The target is a bacterial protein with a polymerase-type nucleotidyl transferase domain. The site spans helices, strands and loops, mixing hydrophobic side chains with charged ones, and the binder is a nanobody.

Target sequence: MAKRKVKAAIEFLERCLKEGGVTPSRIILFGSQAKGKATKESDIDVVIISEDFRNKDILQRAAMTKDAEVRTLKKFMIPLDIVTLTPEENNTSLITAYTQDADVVSAK

Starting nanobody: QVQLQESGGGLVQAGGSLRLSCAASGNTSSISVSGWYRQAPGKEREFVAGISRVFTQYADSVKGRFTISRDNAKNTVYLQMNSLKPEDTAVYYCAATLRLTHELYWGQGTQVTVSS

The two are predicted to dock like this:
């Protein structure tokens, strides 16, 4: 029910990302939505993992995901909180603790 | 809207340290990503360090020497710069993006000069 709406929002986000030239290798849901403790005011916390973020700083990455984030918010009325990583950063960061119980939405 | 104000720049000898601060005011709860850029005379502005809720990123040239951190209670982002080199001489700019509007805001910059 609420989990289905969140999954639909993430699938829409992925489509918008691809239309904007960002091809995710993974999209991982985390935070309260992943743990089943979300309220109707909860953000959707996601990690977007993509090779397209290589050689981009995190402010440039925010600009690369902007259109997809805005379009998803307008469609689903659920705010997103987006983390952007390369595959290498995901493998070597402490981000794993934040992505426990994560749902993977996309693969290449 | 958000206002960003840098402080902490100055003149320091090579090998020395400085701590830059970027105080944010206004609609600060909407800030999603903050960062530091620098621009030396005649060069393009370059990324130094960035911070989001769960992730920090550094330019290769500063890794191991600079540390970015955030104090949410004070709405302030810090850049601790250690082992400074003459090539770190630049105007340092704070930047932030808002989550909903994705507008990019810049501070006015603070001069860091590293003498040999």

No binding measurements are involved here, and every structure and outcome is a prediction. Residues are numbered sequentially along each chain, not by an antibody scheme. All edits are to the nanobody, and each mutant is built on and compared with the incumbent, the best design so far.

## G35S/F55L

G35 in CDR1 grazes target L59, while F55 in CDR2 packs against target I58, L85 and E89. How does G35S/F55L compare with the incumbent? It is predicted to bind worse. L55 keeps only E89, and S35 adds little. Lost hydrophobic packing or crowding by serine could be responsible.

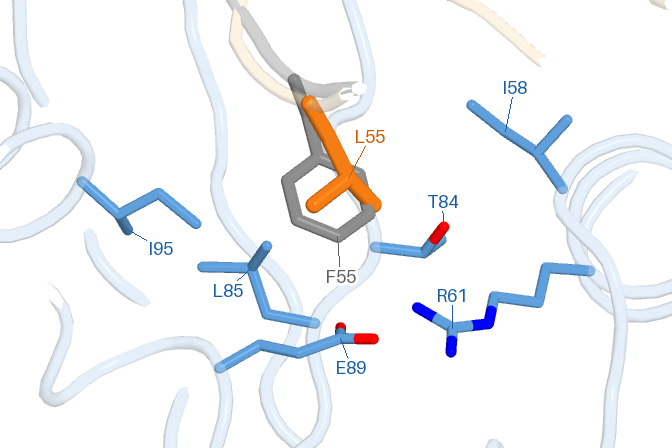
F55L near target I58, L85 and E89, with the old side chain gray, the new one orange and target residues blue. The close-ups each come from a single predicted structure, whose polar contacts are dashed; some don't hold up in repeat predictions, and the text doesn't count them.

## R53G/Q57L

In CDR2, R53 packs on target F30 and forms salt bridges with D45 and D81. Q57 hydrogen-bonds to the target backbone at K56 and I58. Is R53G/Q57L good or bad for binding? Bad, by prediction. G53 has no lasting contact, and L57 merely packs on I58. Neither side chain can supply the lost polar bonds, which likely explains the drop.

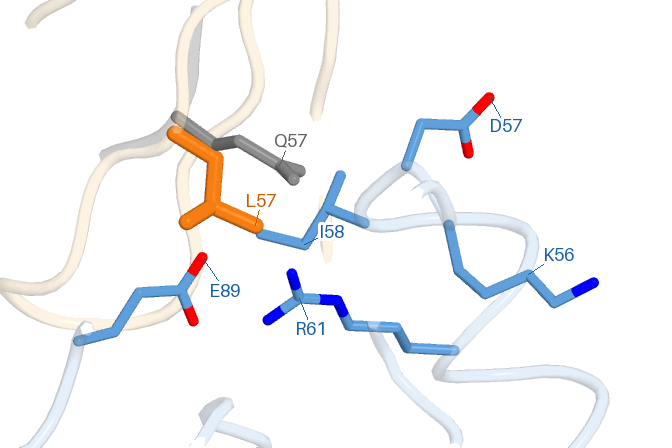
Q57L near target K56, D57 and I58.

## R53D/F55G

R53 pairs with the target's aspartates, and F55 covers its I58 and L85. How would R53D/F55G change the interaction? It would weaken it greatly, the prediction says, leaving no reliable pose. Aspartate would probably repel D45 and D81, while glycine gives up the ring's packing.

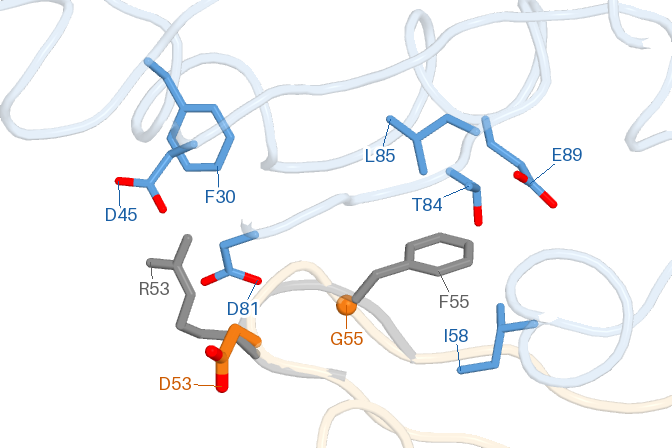
R53D/F55G overlaid on the earlier pose, near target D45, I58, D81 and L85.

## V33Y/R99L

V33 in CDR1 rests on target I58 and L59. R99 in CDR3 bonds to target D43 and the L80 backbone. How does V33Y/R99L compare? Predicted binding is far worse, and the placement is uncertain. Tyrosine may be too bulky, and leucine cannot replace arginine's bonds.

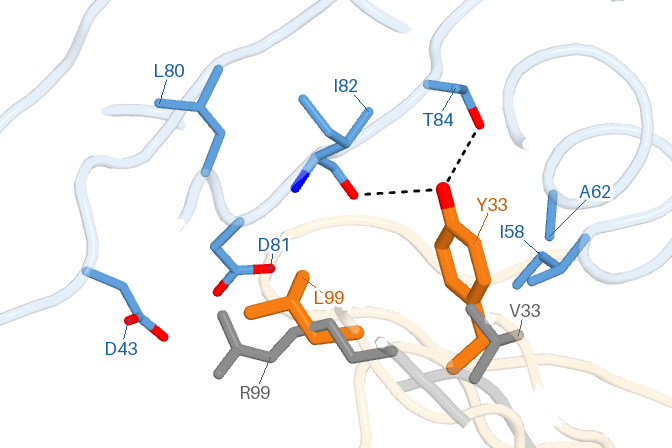
V33Y/R99L near target D43, I58 and L80.

## G35D/G50I

G35 and CDR2's G50 lie lightly against target L59 and I58, respectively. Is G35D/G50I good or bad for binding? Very bad in the model, which settles on no convincing pose. These glycines may leave room for the target's helix, room that a charge and a branched side chain would take up.

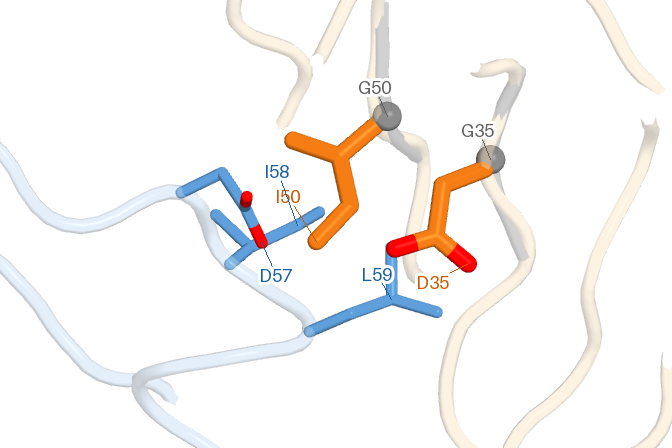
G35D/G50I overlaid on the earlier pose, near target I58 and L59.

## R53K/T97S

R53 bridges target D45 and D81, and T97 in CDR3 packs on target L59. How would R53K/T97S change the interaction? It likely wouldn't change the predicted binding. K53 keeps the salt bridges, suggesting that positive charge is what counts. S97 only brushes L59, but nanobody L104 now packs there. The starting design remains the incumbent.

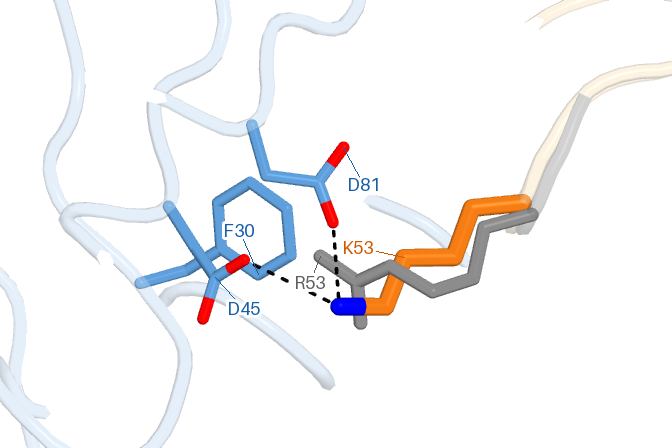
R53K near target F30, D45 and D81.

## V33I/H102Q

V33 sits on target I58 and L59, while H102 in CDR3 packs on target K66 and hydrogen-bonds to E69. How does V33I/H102Q compare? It is predicted to bind better and becomes the incumbent. I33 keeps the same partners, and Q102 keeps its own while also packing on E69. Nanobody L100 reaches target P79. A snugger fit is plausible, though neither edit can be credited alone.

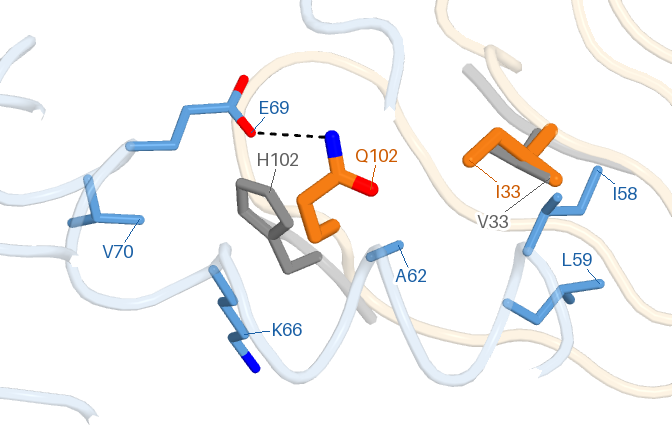
V33I/H102Q near target I58, L59, K66 and E69.

## F55H/R99I

F55 packs on target I58, L85 and E89, and R99 pairs with target D43. Is F55H/R99I good or bad for binding? The prediction is bad. H55 trades those partners for V83, while I99 loses the salt bridge and only skims K66 and V70. CDR3 also loses packing on P79 and E69, so the loop may sit less well.

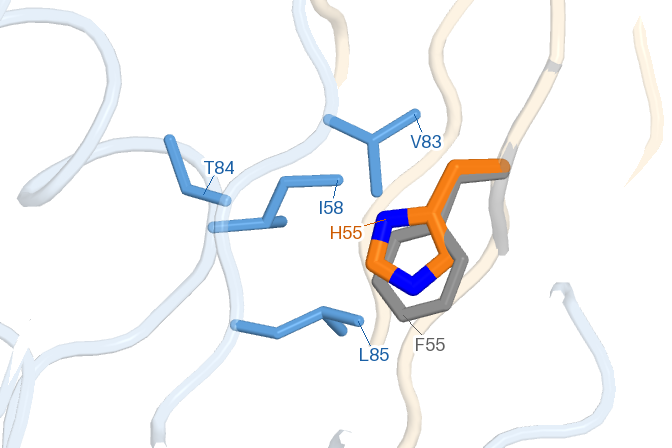
F55H near target I58, V83 and L85, with the old binder overlaid on the new pose.

## S52Q/L100N

S52 in CDR2 hardly reaches target I58, and L100 in CDR3 packs on target P79. How would S52Q/L100N change the interaction? It is predicted to strengthen it, making this mutant the incumbent.

Q52 hydrogen-bonds to the target's I82 backbone and packs on V83. N100 packs on L73 and P79, bonds to the L80 backbone, and uses its own backbone to bond to E69. Nanobody F55 gains target V83, I95 and Y98. The amides probably suit this strand because they can satisfy its exposed backbone groups.

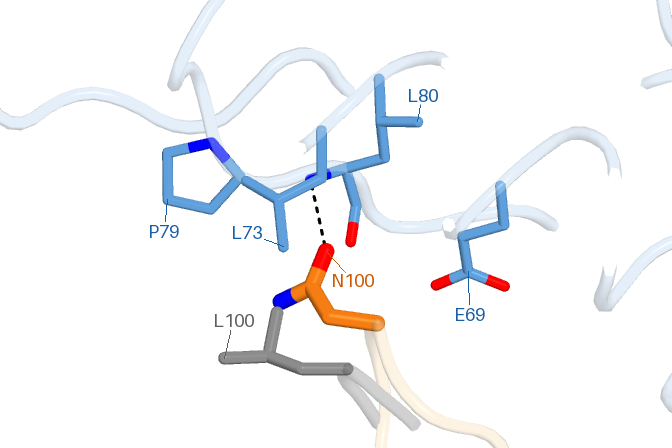
L100N near target E69, L73, P79 and L80.

## T56I/T97S

T56 in CDR2 has no regular target partner, while T97 touches target L59. How does T56I/T97S compare? Predicted binding is comparable, so the incumbent stays. I56 finds no partner either, and S97 again loosens its contact. Threonine's methyl group seems dispensable at 97.

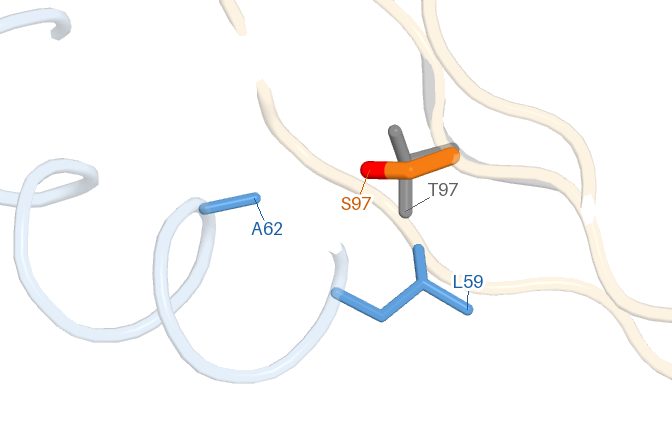
T97S near target L59 and A62.

## R53P/Q102H

R53 now engages target Y98 as well as F30, D45 and D81. Q102 lies along target A62, K66 and E69. Is R53P/Q102H good or bad for binding? Bad, as modelled. P53 packs only on V83, and nanobody Q52 loses its bond to I82. H102 keeps glutamine's partners, so the lost salt bridges are the likelier cause.

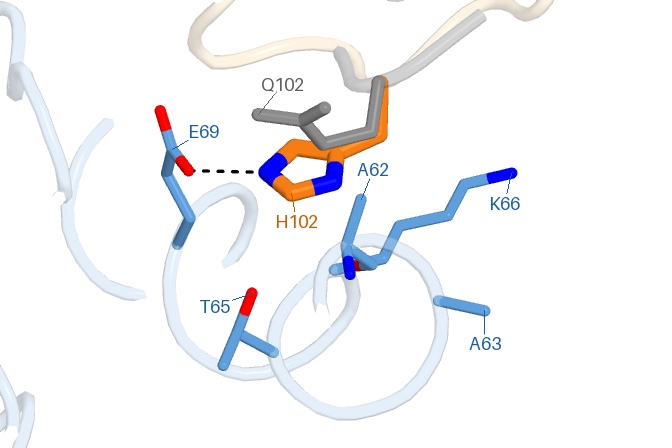
Q102H near target A62, K66 and E69.

## R99K/T101L

R99 pairs with target D43, and T101 in CDR3 grazes target K66 and V70. How would R99K/T101L change the interaction? Little change is expected, and neither edit is kept. K99 preserves the salt bridge. The L101 backbone bonds to K66, but nanobody Q102 loses its hydrogen bond to E69, so gains and losses may cancel.

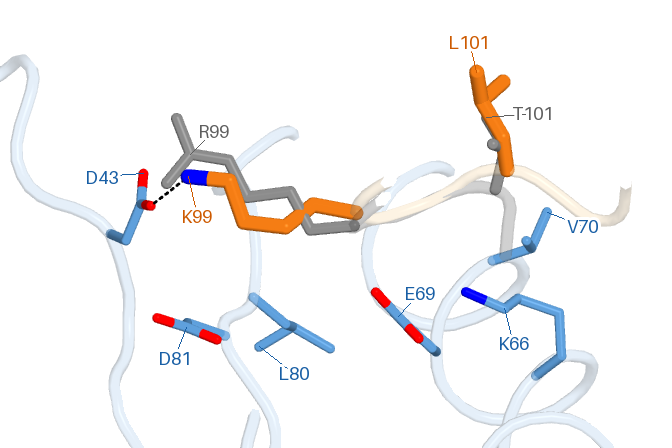
R99K/T101L near target D43, K66 and V70.

## S32T/R99M

S32 in CDR1 just reaches target D81, and R99 holds target D43. How does S32T/R99M compare? It is predicted to bind about as well, leaving the incumbent in place. T32 hydrogen-bonds to D81, while M99 packs on D43, L80 and D81. A long, flexible side chain may suffice at 99 without a charge, although T32 could be compensating.

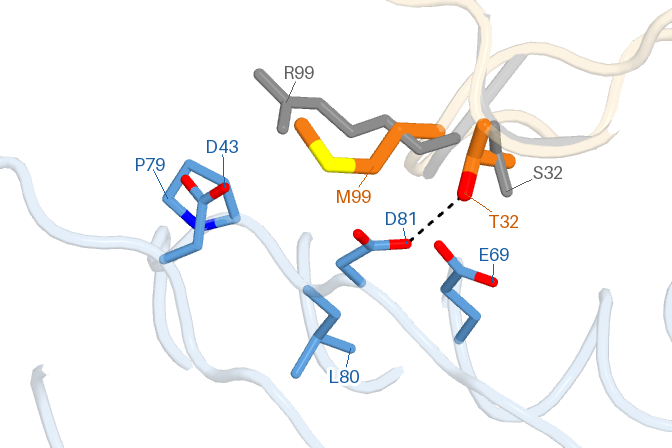
S32T/R99M near target D43, L80 and D81.

## I33W/Q57K

I33 packs on target I58 and L59, and Q57 bonds to the target backbone at K56 and I58. Is I33W/Q57K good or bad for binding? It is computed to be bad. W33 keeps the same partners despite its bulk. K57 gains a salt bridge with E89, but gives up the backbone bonds and approaches the positively charged R61, probably a poor trade.

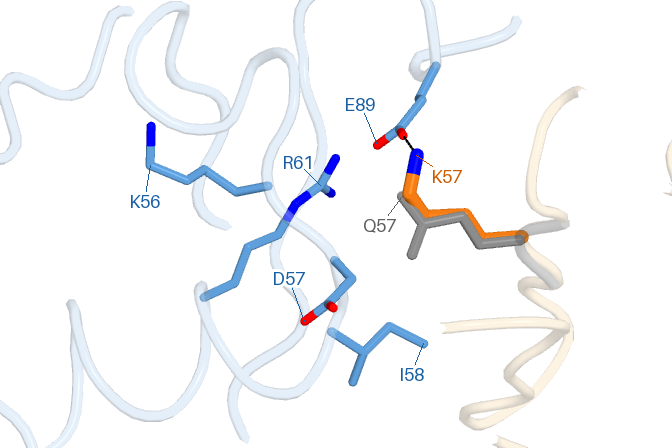
Q57K near target K56, I58, R61 and E89.

## R53K/F55S

R53 engages target F30, D45, D81 and Y98, while F55 covers target V83, L85, I95 and Y98. How would R53K/F55S change the interaction? Predicted binding would stay much the same, and the incumbent stands. K53 retains the salt bridges, but S55 makes only glancing contact. New contacts from nanobody Q52 and V54 may compensate. The ring is apparently optional here, so earlier losses cannot safely be blamed on position 55.

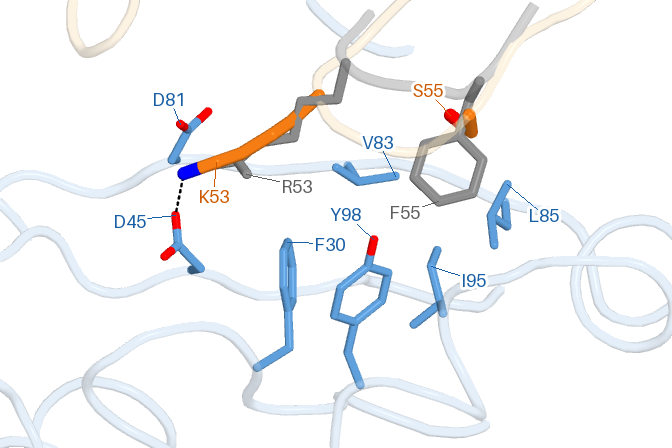
R53K/F55S near target D45, D81, V83 and Y98.

## Q52T/R99P

Q52 bonds to the target's I82 backbone and packs on V83, and R99 pairs with target D43. How does Q52T/R99P compare? It is predicted to bind worse. Both new residues lose those contacts and only skim the surface. Threonine is probably too short to reach the strand, and proline may constrain CDR3.

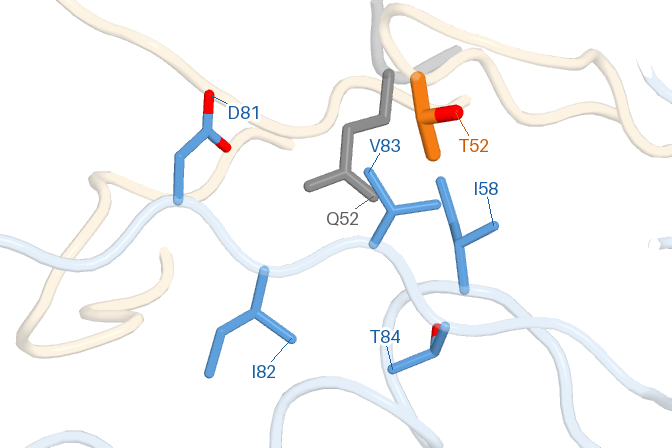
Q52T near target I58, I82 and V83.

## G50F/N100K

G50 lies beside target I58, while N100 engages target E69, L73, P79 and L80. Is G50F/N100K good or bad for binding? Very bad by prediction, with no trustworthy pose. As with isoleucine earlier, bulk at 50 may block the target's helix. Lysine may also fit poorly where asparagine bonded.

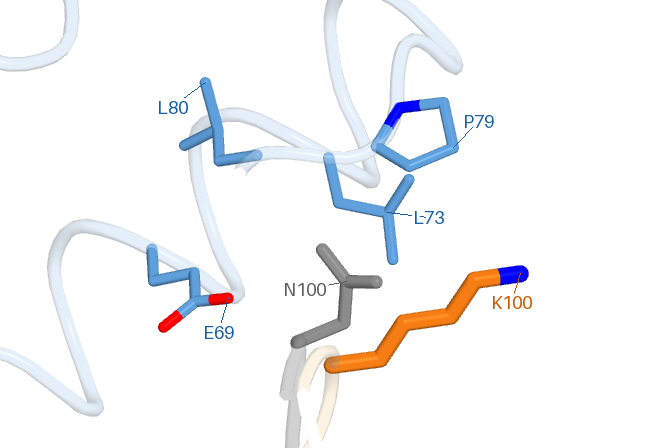
N100K near target E69, L73, P79 and L80.

## S32G/I51L

S32 and CDR2's I51 make faint contact with target D81 and I58, respectively. How would S32G/I51L change the interaction? It likely wouldn't, according to the model, so neither edit is kept. G32 loses touch and L51 stays marginal, suggesting that the original side chains contribute little.

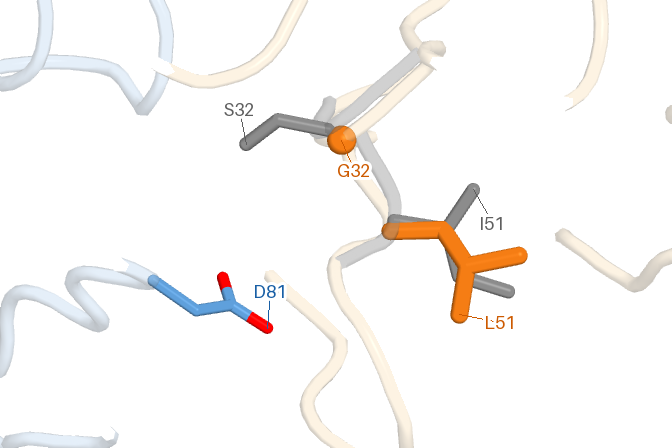
S32G/I51L with target D81.

## What the target wants

The best design overall is V33I/S52Q/L100N/H102Q. It is predicted to bind better than the starting nanobody, with moderate confidence in its interface.

Final nanobody: QVQLQESGGGLVQAGGSLRLSCAASGNTSSISISGWYRQAPGKEREFVAGIQRVFTQYADSVKGRFTISRDNAKNTVYLQMNSLKPEDTAVYYCAATLRNTQELYWGQGTQVTVSS

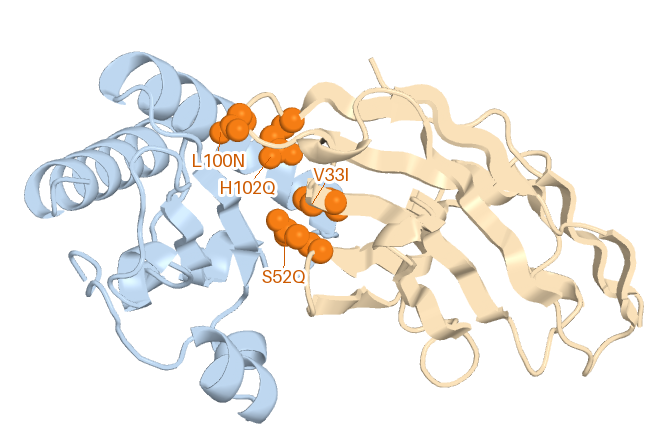
The final complex, with the target pale blue, the binder pale orange and side chains that differ from the start as orange spheres.

The predictions favor a positive charge at nanobody position 53, arginine or lysine, facing target D45 and D81. They also favor amides that reach the target's backbone: Q52 to I82, Q57 to K56 and I58, and N100 to L80. A medium aliphatic side chain suits position 33, against target I58 and L59, and glutamine at 102 fits along the helix bearing K66 and E69. Nanobody framework residues Y37 and F47 contact target D57 but were never varied.

Position 99 appears to want a long, flexible side chain near target D43, whether arginine, lysine or methionine. F55 covers a hydrophobic patch, yet serine is tolerated there alongside K53. Positions 32, 51, 56, 97 and 101 accept the changes tried.

The predictions argue against enlarging G35 or G50, removing the positive charge at 53, placing aromatics at 33, replacing Q57, or putting leucine, isoleucine or proline at 99. Because edits came in pairs, each of these preferences remains an inference.